# Minibinder replacements against a predicted transcriptional regulator from Oscillospiraceae

The target is a predicted transcriptional regulator from Oscillospiraceae, possibly a single domain of it.

Target sequence: MAFYKRIKDLREDSDKTQKEIADYLGTCYQYYAVYEKGKSEISFERAIMLADYYNVSLDYIAERTDNKMGMCPALSKEQSEFLNTYSRLSERDKRLISSLMNEMEQQK

Starting minibinder: SPPLPSPQEIFDFLPGLAALLNAAENIPDQDEEAVLDQFDELAAQIRQFRDALEDPEQRRRYDELYRQLMEIRDDFRRDYREWKRNGGHHHHHN

Backbone model:
């Protein structure tokens, strides 16, 4: 039986309910809850969906690293482009992006 | 009301917004109308995200974000027109 404590931590840090994550995965709340307790194995496909949802690597979800971006610090092309663009924005525009990011992560 | 946006829709929105804001800060080569249309499109998406929410406080925060985006749009329009009136020269990149 696999333990996915990190998935629970990611959900709580994003201020999402178990129902919201279950809905994203296309499963029911009760079935999702047992994933977080490590009482049922999460499928590889659903692990990828969670990695995409939280914008972290599979290695991070699998507890192979403490780095959310994986065992290697290299970023995906998309992640690098976003971070590069974000870093060049004015503080006003950075605040708009970060505020939207926070609200979108809390979206049901 | 519409269903909640998919996580892919959420993740696709932010890089597009960042790219638009960066372009607007640097007076893009694009025609003014094309840039304003992009602002209007992204603002409409923020309204759609809001409309899918039930919590009044979350809806209010999205309304504020919409207003902030439209203010940036208006600032861009003003700056672009001043730049155009002053000769409309683009910087060379080294």
């Amino acid at each position: 039986m696999a333990f996915y404590k990190r998935i629970k931590d990611l959900r709580e840090d994003s201020d999402k309910t178990q129902k919201e994550i279950a809905d994203y995965l296309g499963t029911c709340y009760q079935y999702y809850a047992v994933y977080e307790k490590g009482k049922s194995e999460i499928s590889f496909e659903r692990a990828i969906m969670l990695a995409d949802y939280y914008n972290v690597s599979l290695d991070y979800i699998a507890e192979r690293t403490d780095n959310k971006m994986g065992m290697c610090p290299a970023l995906s092309k998309e992640q690098s482009e976003f971070l590069n663009t974000y870093s060049r924005l004015s503080e006003r525009d950075k605040r708009l992006i970060s505020s939207l990011m926070n609200e979108m992560e809390q979206q049901k | 009301s519409p269903p909640l946006p998919s996580p892919q829709e959420i993740f696709d929105f932010l890089p597009g917004l960042a790219a638009l804001l960066n372009a607007a800060e640097n007076i893009p080569d694009q025609d003014e109308e094309a840039v304003l249309d992009q602002f209007d499109e992204l603002a409409a998406q923020i309204r759609q995200f809001r409309d899918a929410l039930e919590d009044p406080e979350q809806r209010r925060r999205y309304d504020e974000l919409y207003r902030q985006l439209m203010e940036i749009r208006d600032d861009f329009r003003r700056d672009y027109r001043e730049w155009k009136r002053n000769g409309g020269h683009h910087h060379h990149h080294n």

All structures and binding outcomes here are computed predictions, not measurements.

## Design 1: L69V

With L69V in the binder's third helix, the design ranks worse than the starting sequence, which remains the incumbent. The original leucine rests against target L96. The variant has no reliable bound pose, so its contacts are unknown, but valine is shorter and less suited to a helix, and either property could contribute.

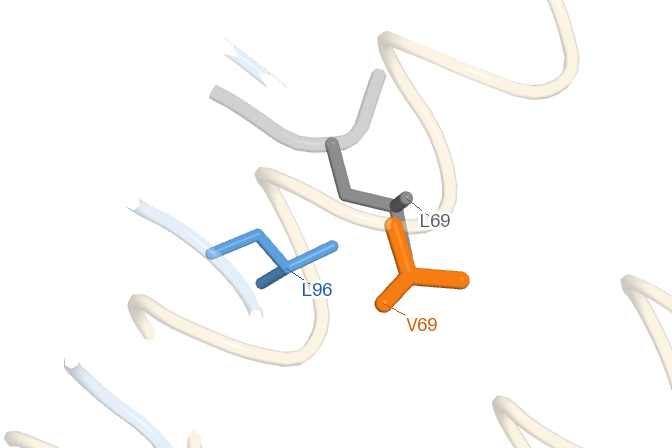
L69V beside target L96, with the old side chain in gray, the new one in orange and the target in blue. Throughout, dashed lines are the polar contacts of just the one model drawn; the text counts only contacts that most of the models share.

## Design 2: P7L + F49L + L69V

This design combines P7L in helix 1, F49L in helix 2 and L69V in helix 3, and computed binding goes down sharply. In the incumbent, P7 makes no lasting target contact, F49 lies against target M104, and L69 meets target L96. The variant cannot be placed with confidence. L69V is already unfavorable alone, and the larger drop suggests an added cost from P7L, F49L or both.

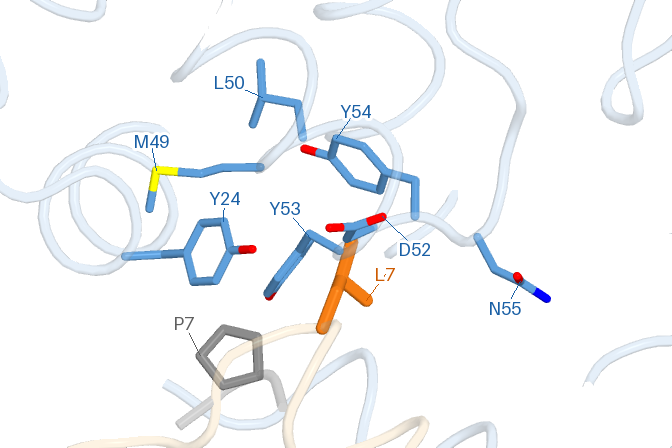
P7L overlaid on the incumbent's pose, with target Y24, M49, L50 and D52 to N55.

## Design 3: A19G

Replacing A19 with glycine in helix 1 leaves the ranking about the same. Alanine and glycine both only graze target T85, so the lost methyl group appears to do little at the interface. The replacement is not kept.

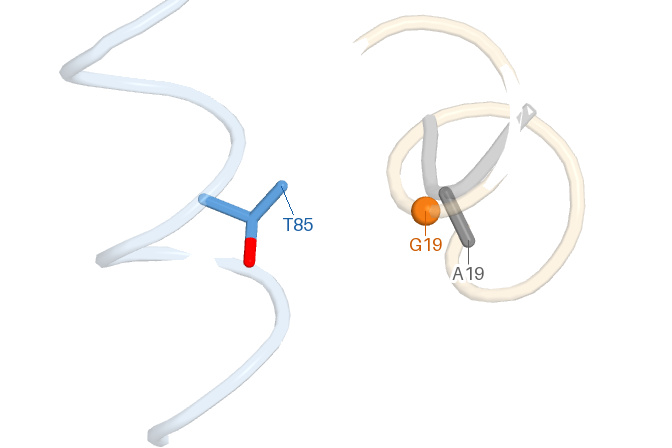
A19G beside target T85.

## Design 4: I10K

The design with I10K in helix 1 is expected to be a stronger binder and becomes the incumbent. Isoleucine sits against target M104. Lysine preserves that contact and adds a hydrogen bond to the M104 backbone. Its hydrocarbon stem can lie along a nonpolar neighbor while its amino group reaches a carbonyl oxygen, which plausibly explains the gain.

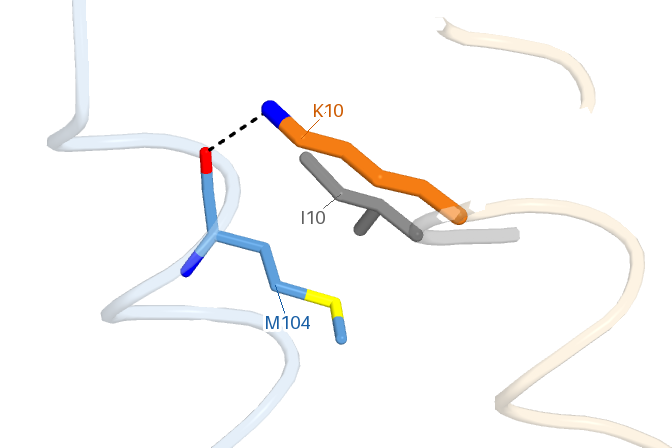
I10K beside target M104.

## Design 5: Y62R

Y62R, in helix 3, ranks far worse than the I10K incumbent. The tyrosine lies against target E103, and no dependable pose emerges for the arginine variant. Although a positive charge might seem a natural partner for glutamate, the result suggests that the flat aromatic ring provides a fit that arginine cannot reproduce.

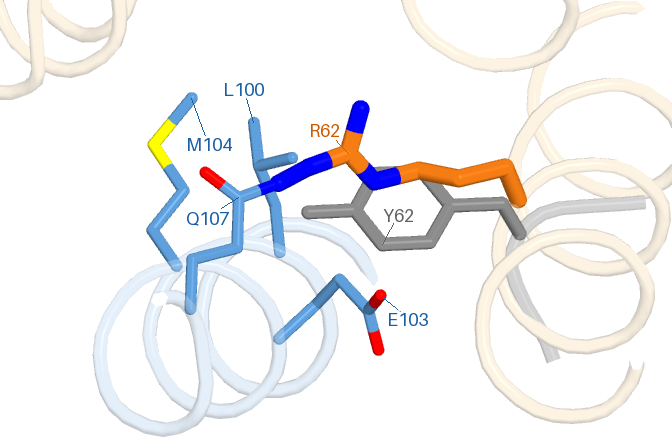
Y62R with target L100, E103, M104 and Q107.

## Design 6: P15L

Computed binding goes up by a large margin with P15L in helix 1. Proline contacts target F82, whereas leucine reaches both F82 and E78. Contacts also appear elsewhere: binder F11 meets target F82, binder F13 meets target L100, and binder Q58 hydrogen-bonds to the backbone of target E103.

Leucine offers more nonpolar surface and restores the backbone NH that proline lacks. A more regular helix may therefore seat better, which would account for the changes beyond position 15. The incumbent now carries I10K + P15L.

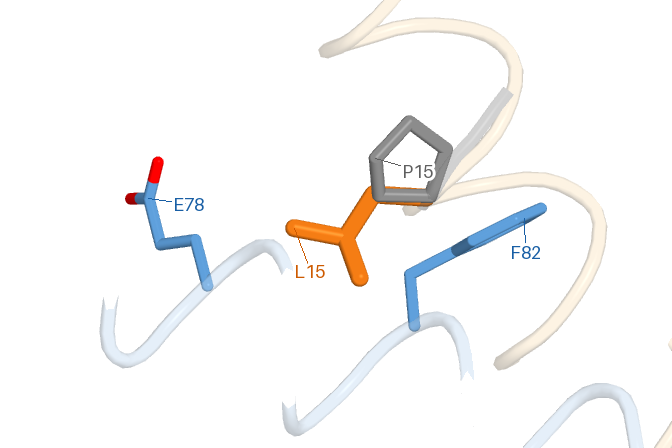
P15L with target E78 and F82.

## Design 7: A19R

A19R in helix 1 ranks about level with the incumbent. Where alanine only brushes target T85, arginine forms a salt bridge with target E81, and binder L21 also gains contact with target L89. The charge pair may do little more than repay the cost of shedding water and ordering a flexible side chain. The incumbent keeps A19.

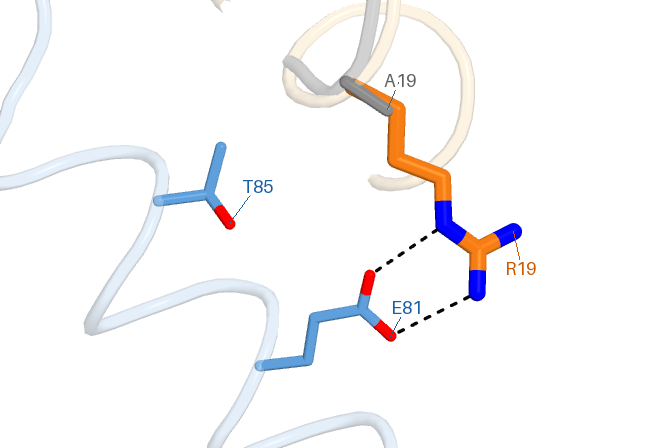
A19R with target E81 and T85.

## Design 8: N22D

Computed binding is essentially unchanged by N22D in helix 1. Aspartate retains asparagine's contact with target T85 and adds a salt bridge to target R88. Once more a new charge pair brings no clear benefit, perhaps because water already satisfies both partners, and the replacement is set aside.

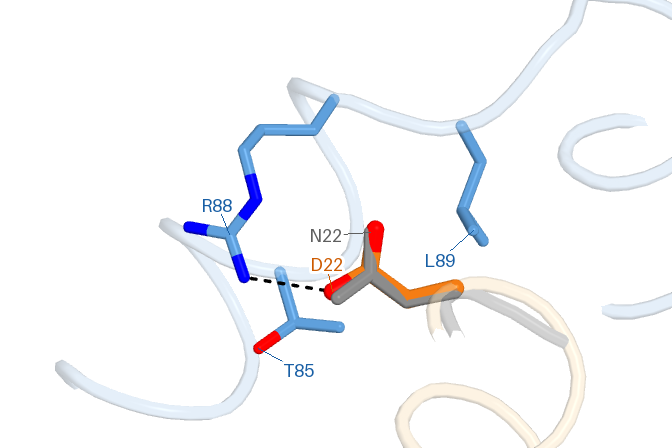
N22D with target T85, R88 and L89.

## Design 9: A18Y

With A18Y in helix 1, the design is expected to be a much weaker binder. The incumbent's alanine tucks against target F82 and T85, while the tyrosine variant yields no trustworthy pose. The likely cause is crowding, since a large ring in a space suited to a methyl group would hold the helices apart.

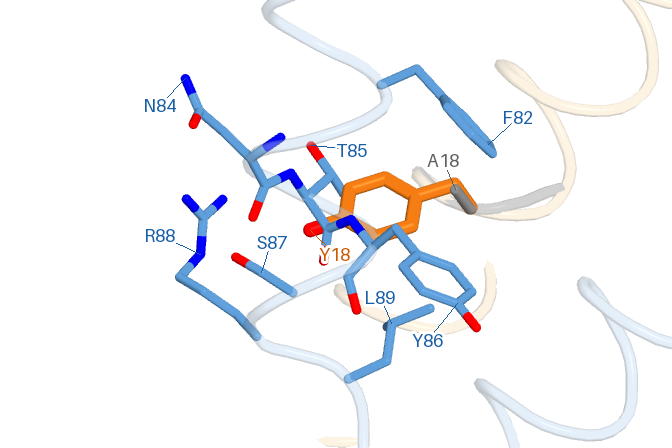
A18Y overlaid on the incumbent's pose, with target F82 and N84 to L89.

## Design 10: P5R + L14Q + L65M

Together, P5R in the opening loop, L14Q in helix 1 and L65M in helix 3 rank worse. Binder P5 lightly touches target Q107, and arginine finds no steady partner. Glutamine at 14 keeps leucine's contacts with target M101 and M104. Methionine at 65 keeps target L96, S99 and L100 and adds E103.

Elsewhere, binder L4 gains target M104 and binder L21 gains target L89. However, binder I46 leaves target L100, and binder Q58 loses its hydrogen bonds to target E103. These losses could matter, as could a polar amide placed against methionines, but no single replacement can be blamed.

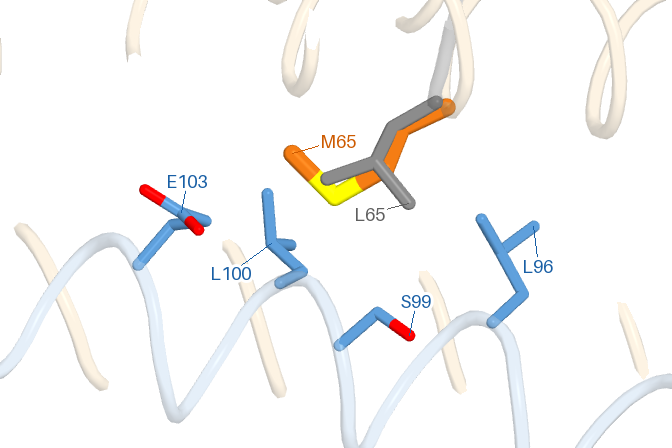
L65M with target L96, S99, L100 and E103.

## Design 11: L17S + L21H + Q58E

L17S and L21H in helix 1, combined with Q58E in helix 3, send computed binding steeply down. In the incumbent, L17 and L21 cover target I97, L21 also meets target D93, and Q58 hydrogen-bonds to the side chain and backbone of target E103.

The variant's placement is too uncertain to give contacts. Serine and histidine probably strip nonpolar cover from I97, and glutamate would put a like charge near E103 in place of a hydrogen-bond donor. Their separate costs are unresolved.

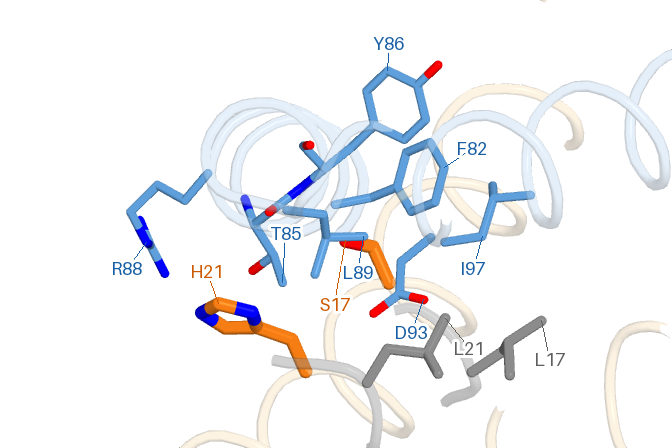
L21H and L17S overlaid on the incumbent's pose, with target residues including F82, L89, D93 and I97.

## Design 12: E25I

The E25I design, altered in helix 1, is expected to be a weaker binder. Glutamate lies against target L89 and S90 and hydrogen-bonds to the side chain and backbone of S90, despite the nearby negative charge of target D93. Isoleucine only skims target R88 and L89, although binder L21 gains contact with L89. The hold on S90 seems worth more than relief from the repulsion.

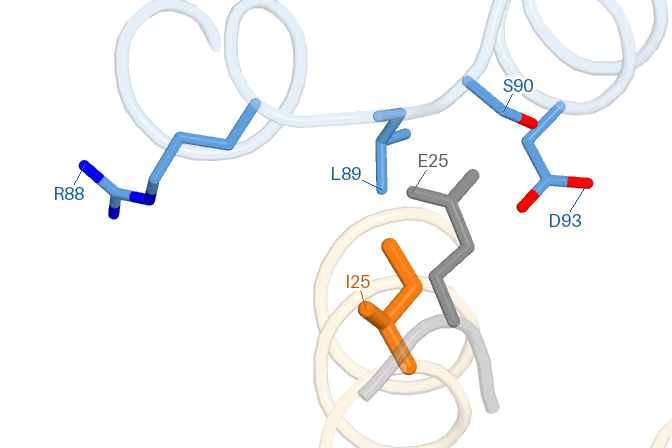
E25I with target R88, L89, S90 and D93.

## Design 13: A19D

A19D in helix 1 makes no appreciable difference to the ranking and is not adopted. Aspartate, like alanine, scarcely reaches target T85, and binder L15 loses its contact with target E78 at no evident cost. With glycine, arginine and aspartate all tolerated, position 19 looks peripheral.

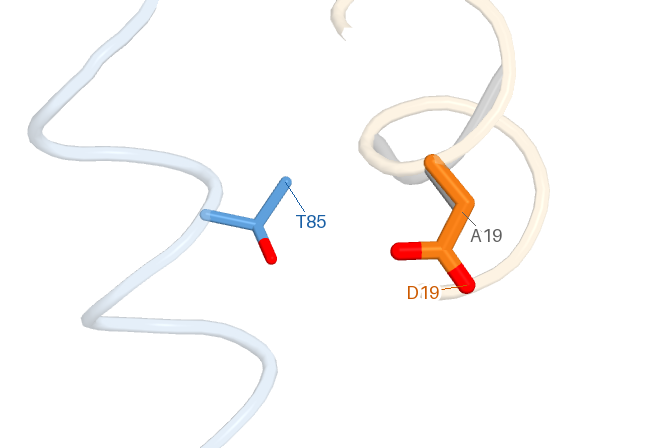
A19D beside target T85.

## Design 14: F11K + A18S + L69F

Combining F11K and A18S in helix 1 with L69F in helix 3 gives a design that ranks far worse. Binder F11 lies across target E78, Q79 and F82, whereas lysine merely brushes target L75. Serine at 18 keeps alanine's contact with target F82 and hydrogen-bonds to target T85 and the Y86 backbone. Phenylalanine at 69 still meets target L96. Binder L21 gains target L89, and binder I46 loses target L100.

Removing the ring at 11 is the most visible loss and a plausible cause, but none of these replacements is tested alone.

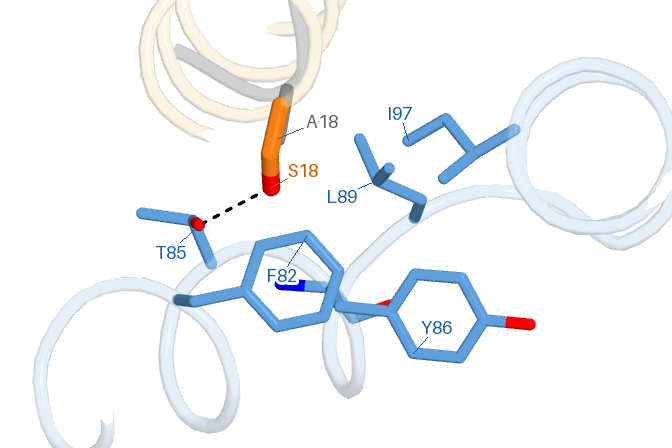
A18S with target F82, T85, Y86, L89 and I97.

## Design 15: L65I

With L65I in helix 3, computed binding holds about steady. Isoleucine keeps leucine's contacts with target S99 and L100 but gives up L96. Binder L14 and Y62 pick up target L100, while binder I46 loses it and binder F13 loses target M104. The nonpolar contacts appear to redistribute without net benefit, and the incumbent stands.

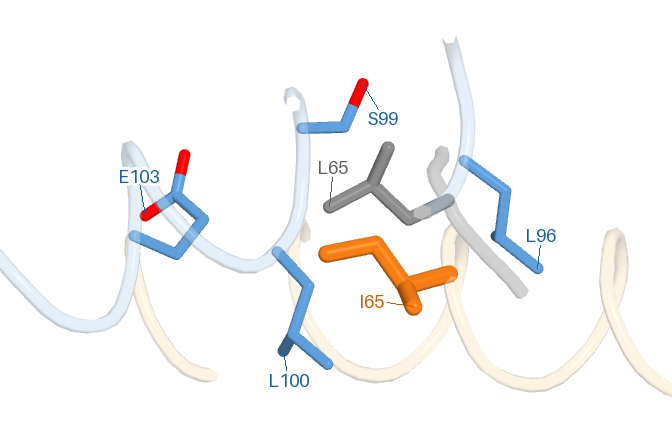
L65I with target L96, S99, L100 and E103.

## Design 16: K10N + A19R + K84L

K10N and A19R in helix 1, joined by K84L in helix 3, rank better, and all three enter the incumbent. Asparagine at 10 stays against target M104 but trades lysine's hydrogen bond to the M104 backbone for one to target Q107. Arginine at 19 exchanges a glancing contact with target T85 for a salt bridge to target E81. Neither residue at 84 steadily contacts the target. Binder L14 gains target F82 and L100, binder L21 gains target L89, and binder I46 loses target L100.

A19R alone makes little difference on the same background, so the gain probably involves K10N, an indirect effect of K84L, or the combination.

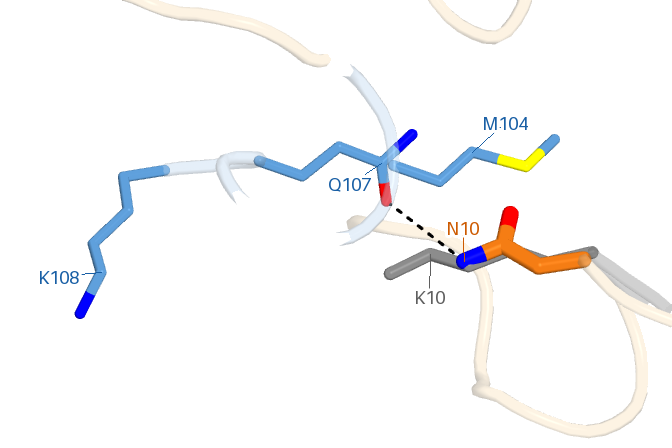
K10N with target M104, Q107 and K108.

## Design 17: I27L

I27L, in the loop after helix 1, ranks on a par with the new incumbent and is not carried forward. Neither side chain makes a persistent target contact, consistent with a conservative swap away from the interface.

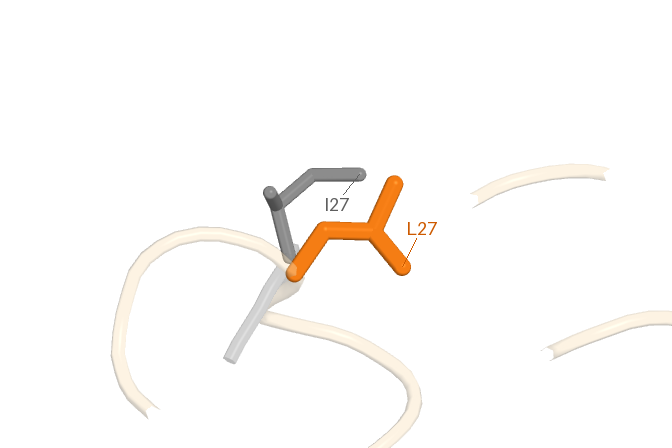
I27L, with no target residue near enough to be drawn.

## The final design

Design 16 is the best overall. It carries I10N + P15L + A19R + K84L relative to the start and is expected to be a much stronger binder, with a confidently predicted interface.

Final sequence: SPPLPSPQENFDFLLGLARLLNAAENIPDQDEEAVLDQFDELAAQIRQFRDALEDPEQRRRYDELYRQLMEIRDDFRRDYREWLRNGGHHHHHN

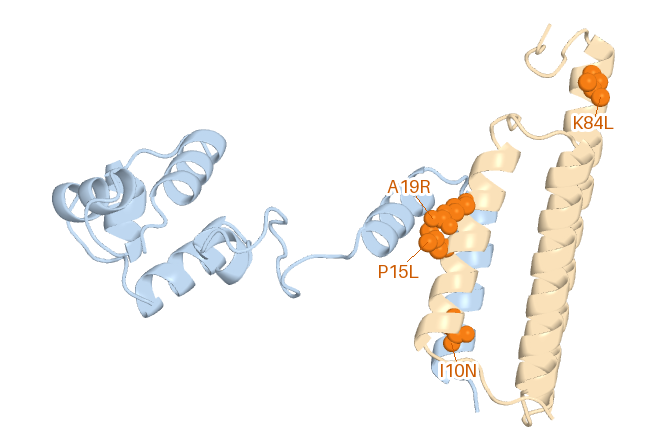
The final complex, with the target in pale blue, the binder in pale orange and the side chains that differ from the start as orange spheres.

## What this target wants from a binder

The predictions favor nonpolar cover over target F82, L96, I97, L100, M101 and M104. Binder helix 1 supplies much of it through F11, F13, L14, L15, L17 and L21, supported by F49, Y62, L65 and L69 from the other helices. Leucine in place of proline at 15 gives the largest gain from a single replacement. Small alanine is favored over tyrosine at 18, tyrosine over arginine at 62, and leucine over valine at 69, while 65 accepts leucine or isoleucine.

Around that surface, the predictions favor well-placed hydrogen bonds: binder E25 to target S90, and a polar residue at 10 that bonds to the target while staying against its M104. Binder Q58 also bonds to target E103, though its own contribution is not isolated. New salt bridges from binder positions 19 and 22 add little on their own.

The changes to avoid, by these predictions, are a bulky ring at 18, arginine at 62, valine at 69 and loss of hydrogen bonding at 25. Polar replacements at 11, 14, 17 and 21 also look unfavorable, although that evidence comes only from combined replacements.